Substitutions in a minibinder against ribosomal RNA large subunit methyltransferase H

The target is ribosomal RNA large subunit methyltransferase H from Verrucomicrobiota.

Target sequence: MRWRIVAVGKPRLSYARDGIDEYLARLRNFGTIEVETVKASTQDKEGKALLEKSEGCFRLVMDERGKMFTSRAFSTELEKIELHPKKPCALIVGGADGLIPAVREKADLIWSLTTGTLQHELALVVALEQIYRACTIKAGLPYHRD

Starting binder sequence: GNALAAFEDMSLDELYKLLALLAKNNPESLKVFAKIFERNKDKGEEKELKKFFKEFLEFFFAHGRLREEDLEALLKQ

Co-folded model of the target and the binder:
Amino acid sequence: MRWRIVAVGKPRLSYARDGIDEYLARLRNFGTIEVETVKASTQDKEGKALLEKSEGCFRLVMDERGKMFTSRAFSTELEKIELHPKKPCALIVGGADGLIPAVREKADLIWSLTTGTLQHELALVVALEQIYRACTIKAGLPYHRD
Amino acid sequence: GNALAAFEDMSLDELYKLLALLAKNNPESLKVFAKIFERNKDKGEEKELKKFFKEFLEFFFAHGRLREEDLEALLKQ
């Protein structure tokens, strides 16, 4: 699968940068993954840039209003997305103030990690871990334990 | 649960020791996060790092990857 991470801002906290880099390195064993950074600004400017940088992609949007998955259900969902030939999957992560409605309206899938709130920098680390976990389930690797 | 509330009173060193013990007996992802914690515990981000690990552990409890019984057993050691 080809991934594009489209995220507002660069992580400011050292542990978030470390976690993102760790899981990006792991994910590169399963395919290509590119990072497109959107400058932090107003929600409207951020939203427009997120849509511009994800043009032509399957848009997987991180939002608390989205669908939650078990790890195996998410692996199955990613397999369905992989059936869309030649389209990268864009993981879209908003800034601290969230997303404008236009981004959610243009999403192909809206994904929620939990019923509670996570800091946006932690949310990206956890999202990348969950994507990695789904890849290991598909590959039959001994990372996920039911 | 009540075991997660104990994180509010723990120092960074105590949280690291707890995470290292959990990683010894738990899924590979917990070992990865323990390494992230160790590399970052002394960088002057104590409040943010505590919040990060609390939210991380709560996420893992919610998804059945960390049981409160395991945490309680480790806290008694």

Every structure and outcome here is a computed prediction, and none comes from a binding experiment.

Round 1. The binder substitution I36Y weakens the modelled interaction. In the starting design, which serves as the first baseline, I36 extends from helix 3 and rests against target Y15, D18 and G19. With tyrosine there, the model cannot place the binder reliably. Packing against a glycine brings a side chain close to the target's backbone, so there is probably too little room for a large ring. Isoleucine stays.

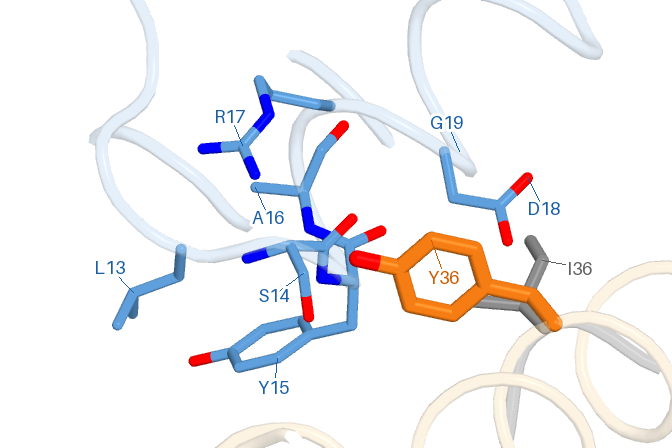
I36Y laid onto the baseline pose, with the old side chain in gray, the new one in orange and target residues, including Y15, D18 and G19, in blue. Dashes in these pictures mark polar contacts in a single prediction; the discussion ignores those that don't recur across predictions.

Round 2. E45D leaves the binder about as likely to bind, by the model. From a binder loop, E45 lies against target L13 and hydrogen-bonds to both the side chain and backbone of S14. The shorter aspartate holds no lasting contact. Elsewhere, binder F52 gains target A16, while binder S29, I36 and R39 lose their contacts with target Y143, G19 and D18, respectively. The contacts do not explain why these losses cost so little. The baseline is unchanged.

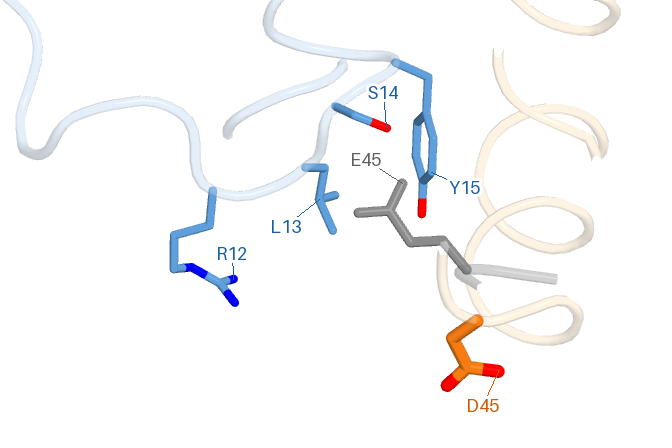
E45D beside target R12, L13, S14 and Y15.

Round 3. With F59S, the modelled interaction gets weaker. F59, on binder helix 4, covers a largely nonpolar patch formed by target L113, V126 and Q130, and the serine variant has no well-defined placement on the target. A small hydroxyl side chain presumably cannot replace the broad surface that the ring lays over leucine and valine. The baseline keeps F59.

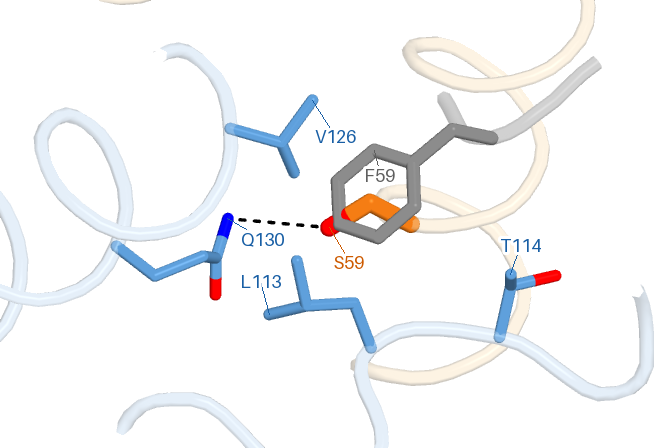
F59S with target L113, T114, V126 and Q130.

Round 4. R65Q makes the binder far more likely to bind, by the model. The binder's loop arginine hydrogen-bonds to target S71, but it also lies against target R133, bringing two positive charges together. Glutamine gives up the bond to S71, remains against R133 and forms a hydrogen bond with it. The likely source of the gain is that a neutral amide can accept a bond from the very group that repels arginine. This variant becomes the baseline.

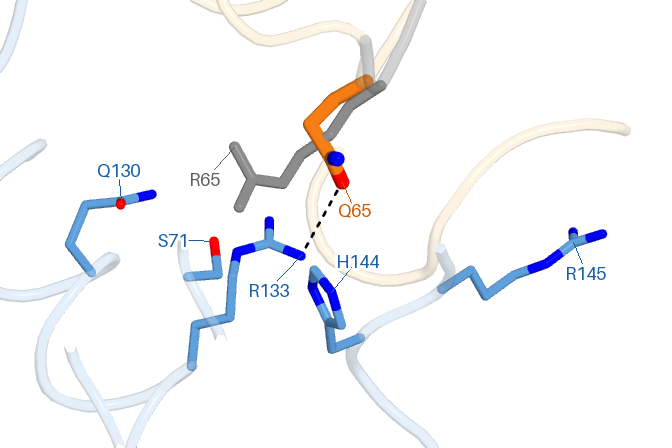
R65Q among target S71, Q130, R133, H144 and R145.

Round 5. After H63F, the modelled interaction is essentially unchanged. H63, on binder helix 4, hydrogen-bonds to the backbone of target L113, whereas phenylalanine cannot form that bond and leans on target Q130. Binder F33 also picks up target E129, while binder I36 and E48 stop packing against target Y15. The gains and losses appear to offset each other, and the substitution is not carried forward.

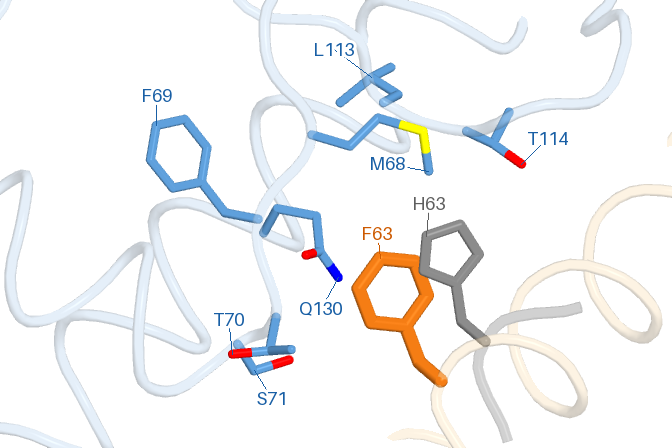
H63F near target F69, S71, L113 and Q130.

Round 6. F52A strengthens the modelled interaction. The phenylalanine on binder helix 4 touches target Y15 and L122, and alanine retains only Y15. The surrounding contacts rearrange: binder N40 gains a hydrogen bond to the backbone of target Y15, binder K43 and E45 settle against target S14, and binder I36 and E48 lose their hold on Y15. One reading is that removing the ring lets the end of helix 3 and the following loop sit more closely against this part of the target. A52 joins Q65 in the baseline.

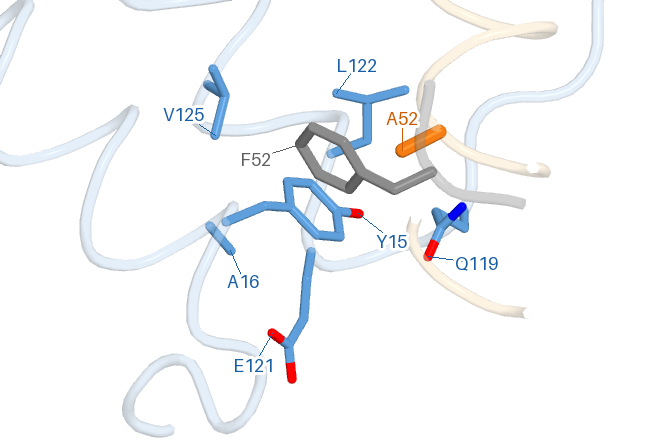
F52A with nearby target residues, including Y15 and L122.

Round 7. By the model, S29V leaves the binder far less likely to bind. S29, on binder helix 3, hydrogen-bonds to target R133 and sits against target Y143. With valine, no dependable arrangement of the complex emerges. Valine lacks the hydroxyl and adds a branch next to the backbone, so a lost bond, crowding or both could be responsible. Serine is retained.

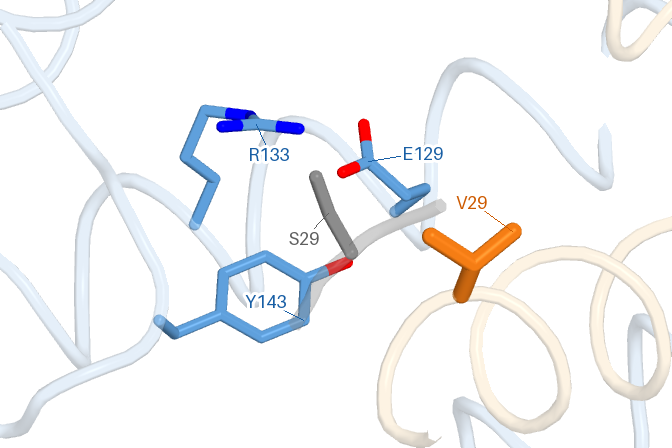
S29V laid onto the baseline pose, with target E129, R133 and Y143.

Round 8. F56I makes no appreciable difference to the modelled interaction. F56, on binder helix 4, only grazes target L122, and isoleucine is similarly marginal against target L122 and V126. Binder F37 gains a contact with target Y15, while binder N40 loses its bond to that residue's backbone. A position so lightly engaged seems to accept either hydrophobic side chain. The baseline keeps F56.

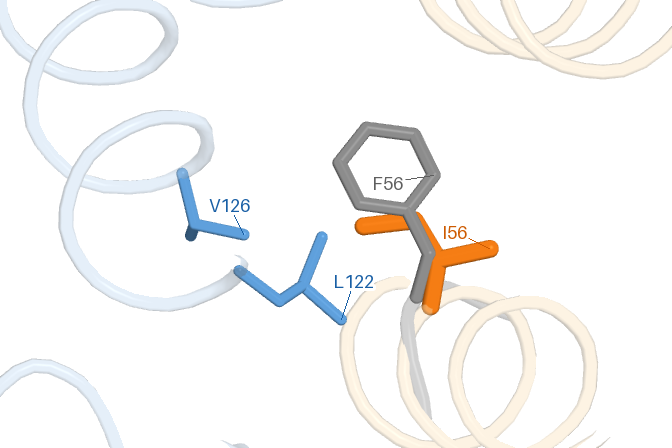
F56I beside target L122 and V126.

Round 9. The modelled interaction gets stronger with Q65Y. In the current baseline, the loop glutamine lies against target R133 and hydrogen-bonds both to it and to the backbone of target R145. Tyrosine exchanges these bonds for others to target S71 and Q130, and packs against both R133 and H144. It probably suits the site because it offers a flat surface and a hydrogen-bonding tip without restoring the positive charge. Y65 is carried forward with A52.

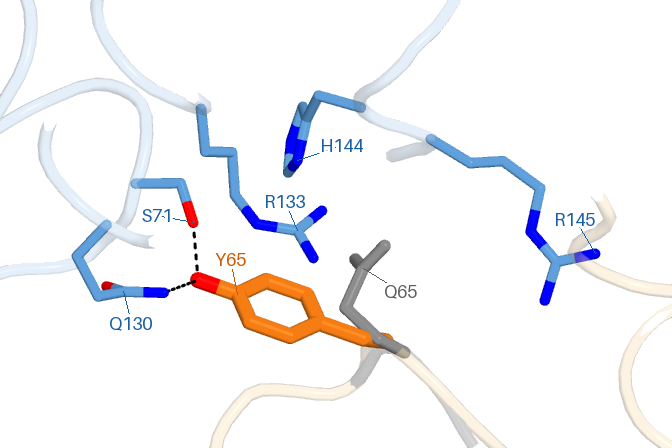
Q65Y among target S71, Q130, R133, H144 and R145.

Round 10. L49A makes binding less likely, by the model. L49 reaches from binder helix 4 to target Y15, while alanine maintains no contact with the target. The loss of nonpolar packing against the tyrosine is the simplest explanation. Positions 49 and 52 face the same target residue yet respond oppositely to alanine, perhaps because only at 52 is a methyl group close enough to touch it. Leucine stays.

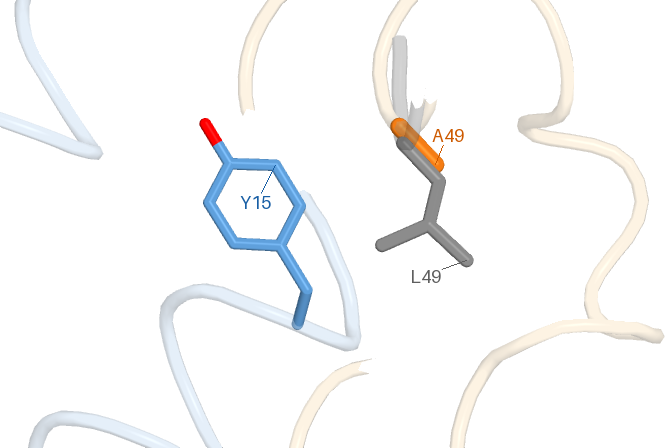
L49A next to target Y15.

Round 11. With E48G, the modelled interaction becomes much weaker. E48, early in binder helix 4, rests against target L13, and the glycine variant cannot be positioned with confidence. That modest contact hardly accounts for so large an effect. Glycine also makes the backbone more flexible and is poorly suited to helices, so it may unsettle the segment that presents binder L49 and A52. The substitution is dropped.

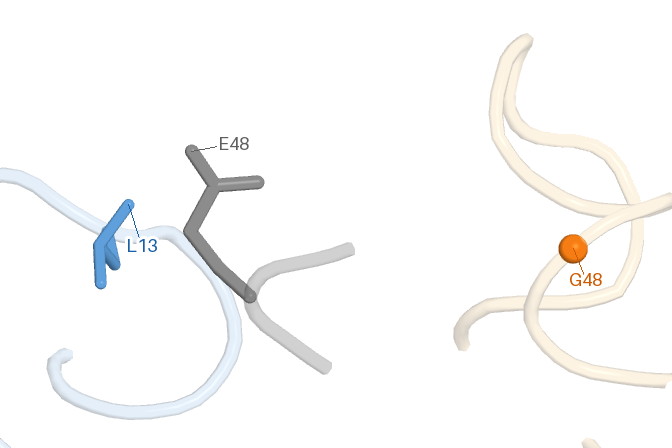
E48G laid onto the baseline pose, beside target L13.

Round 12. E45T weakens the modelled interaction. The binder's loop glutamate now packs against target L13 and S14 and hydrogen-bonds to the side chain and backbone of S14. Threonine sustains none of this, although binder E55 gains a contact with target T117. Aspartate also loses the direct contacts in round 2, at no clear cost, so reach alone is an incomplete explanation. The negative charge may matter, or the loop may count for more in the present baseline. E45 remains.

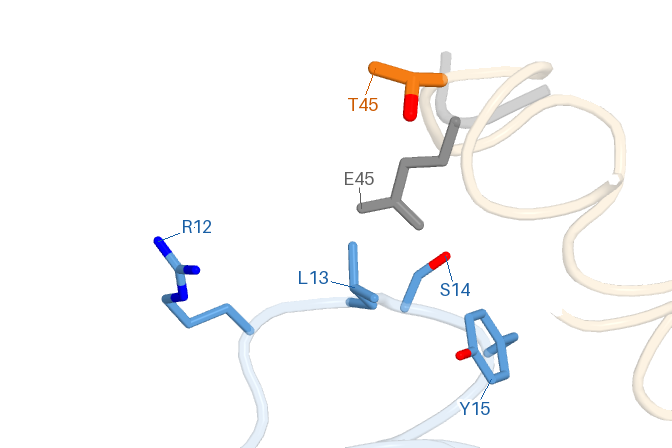
E45T beside target R12, L13, S14 and Y15.

Round 13. The I36R variant is far less likely to bind, by the model. On binder helix 3, I36 now lies across target D18, G19 and E22, and arginine leaves the binder without a reliable placement. Although the two acids might seem good partners for a positive charge, the result resembles that of tyrosine in round 1. Together they suggest that the space over G19 calls for a compact nonpolar side chain. The baseline keeps isoleucine.

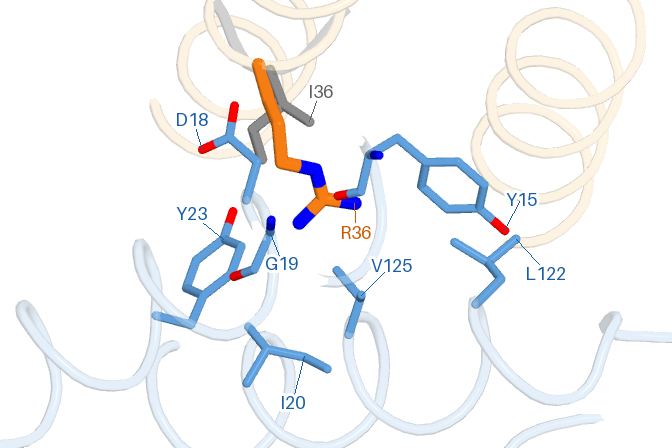
I36R laid onto the baseline pose, near target Y15, D18, G19 and Y23.

Round 14. K43L gives a weaker modelled interaction. K43, in the binder loop between helices 3 and 4, lies against target S14, which leucine only brushes. Binder E55 again gains target T117. A flexible lysine with a charged tip plausibly fits this polar spot better than a shorter, branched hydrocarbon does. Lysine is kept.

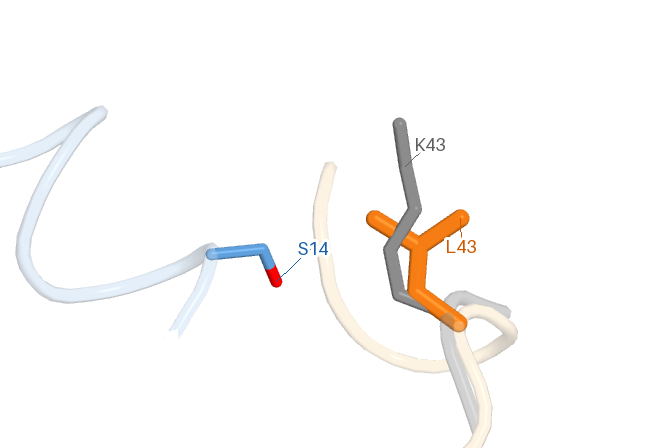
K43L next to target S14.

Round 15. The modelled interaction holds about level with E28S. E28, on binder helix 3, packs against target Y143, whereas serine just skims target P142 and Y143. This contact appears to contribute little, in contrast to the sensitivity of neighbouring binder position 29. The baseline does not change.

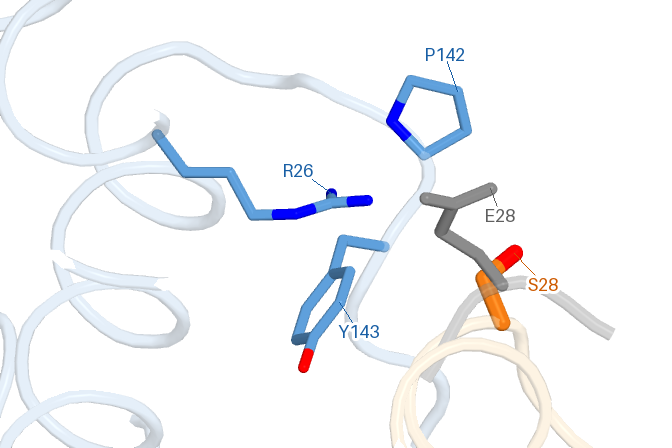
E28S with target R26, P142 and Y143.

Round 16. N40H lowers the likelihood of binding, by the model. N40, on binder helix 3, packs against target S14 and Y15 and hydrogen-bonds to S14, D18 and the backbone of Y15. Histidine preserves most of this and adds packing against D18, but loses the backbone bond. Binder R39 also loses its salt bridge to target E22 and binder K43 parts from S14, while binder E55 gains target T117. The larger ring may disturb a closely fitted polar network. Asparagine stays.

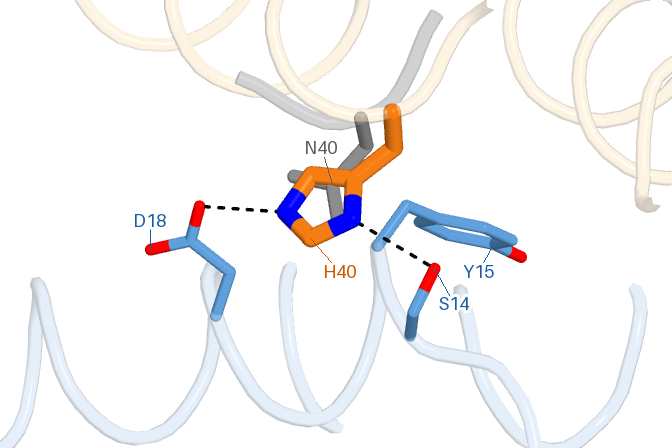
N40H among target S14, Y15 and D18.

The best design overall is the baseline reached in round 9, F52A+R65Y relative to the start. It has a confidently predicted interface and is far more likely to bind, by the model, than the starting design.

Final binder sequence: GNALAAFEDMSLDELYKLLALLAKNNPESLKVFAKIFERNKDKGEEKELKKAFKEFLEFFFAHGYLREEDLEALLKQ

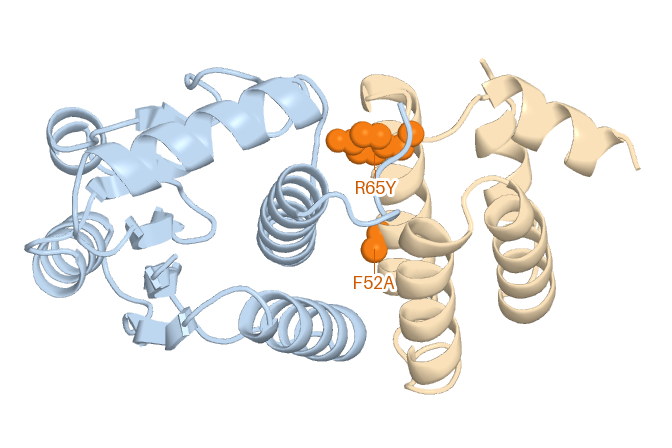
The whole final complex, with the target in pale blue, the binder in pale orange and the side chains of F52A+R65Y as orange spheres.

Against this target, the predictions favor nonpolar side chains matched in size to their sites. On binder helix 4, these are an aromatic ring at 59 over target L113, T114, V126 and Q130, and a leucine at 49 with a small alanine at 52 against target Y15. On helix 3, a compact isoleucine at 36 covers target G19. Binder V32 and F33 pack around target Y23, though no round tests them.

At the polar sites, the predictions favor an uncharged hydrogen-bonding residue at binder position 65, with tyrosine the best of those tried, and a small serine at 29 beside target Y143. Along target L13, S14, Y15 and D18, they favor the binder's asparagine at 40, lysine at 43, an acidic residue at 45 and glutamate at 48. Binder positions 28, 56 and 63 tolerate the substitutions tried. The features to avoid, by the model, are a positive charge beside target R133, extra bulk at binder positions 29, 36, 40 or 52, small side chains at 49 or 59, leucine at 43, threonine at 45 and glycine at 48.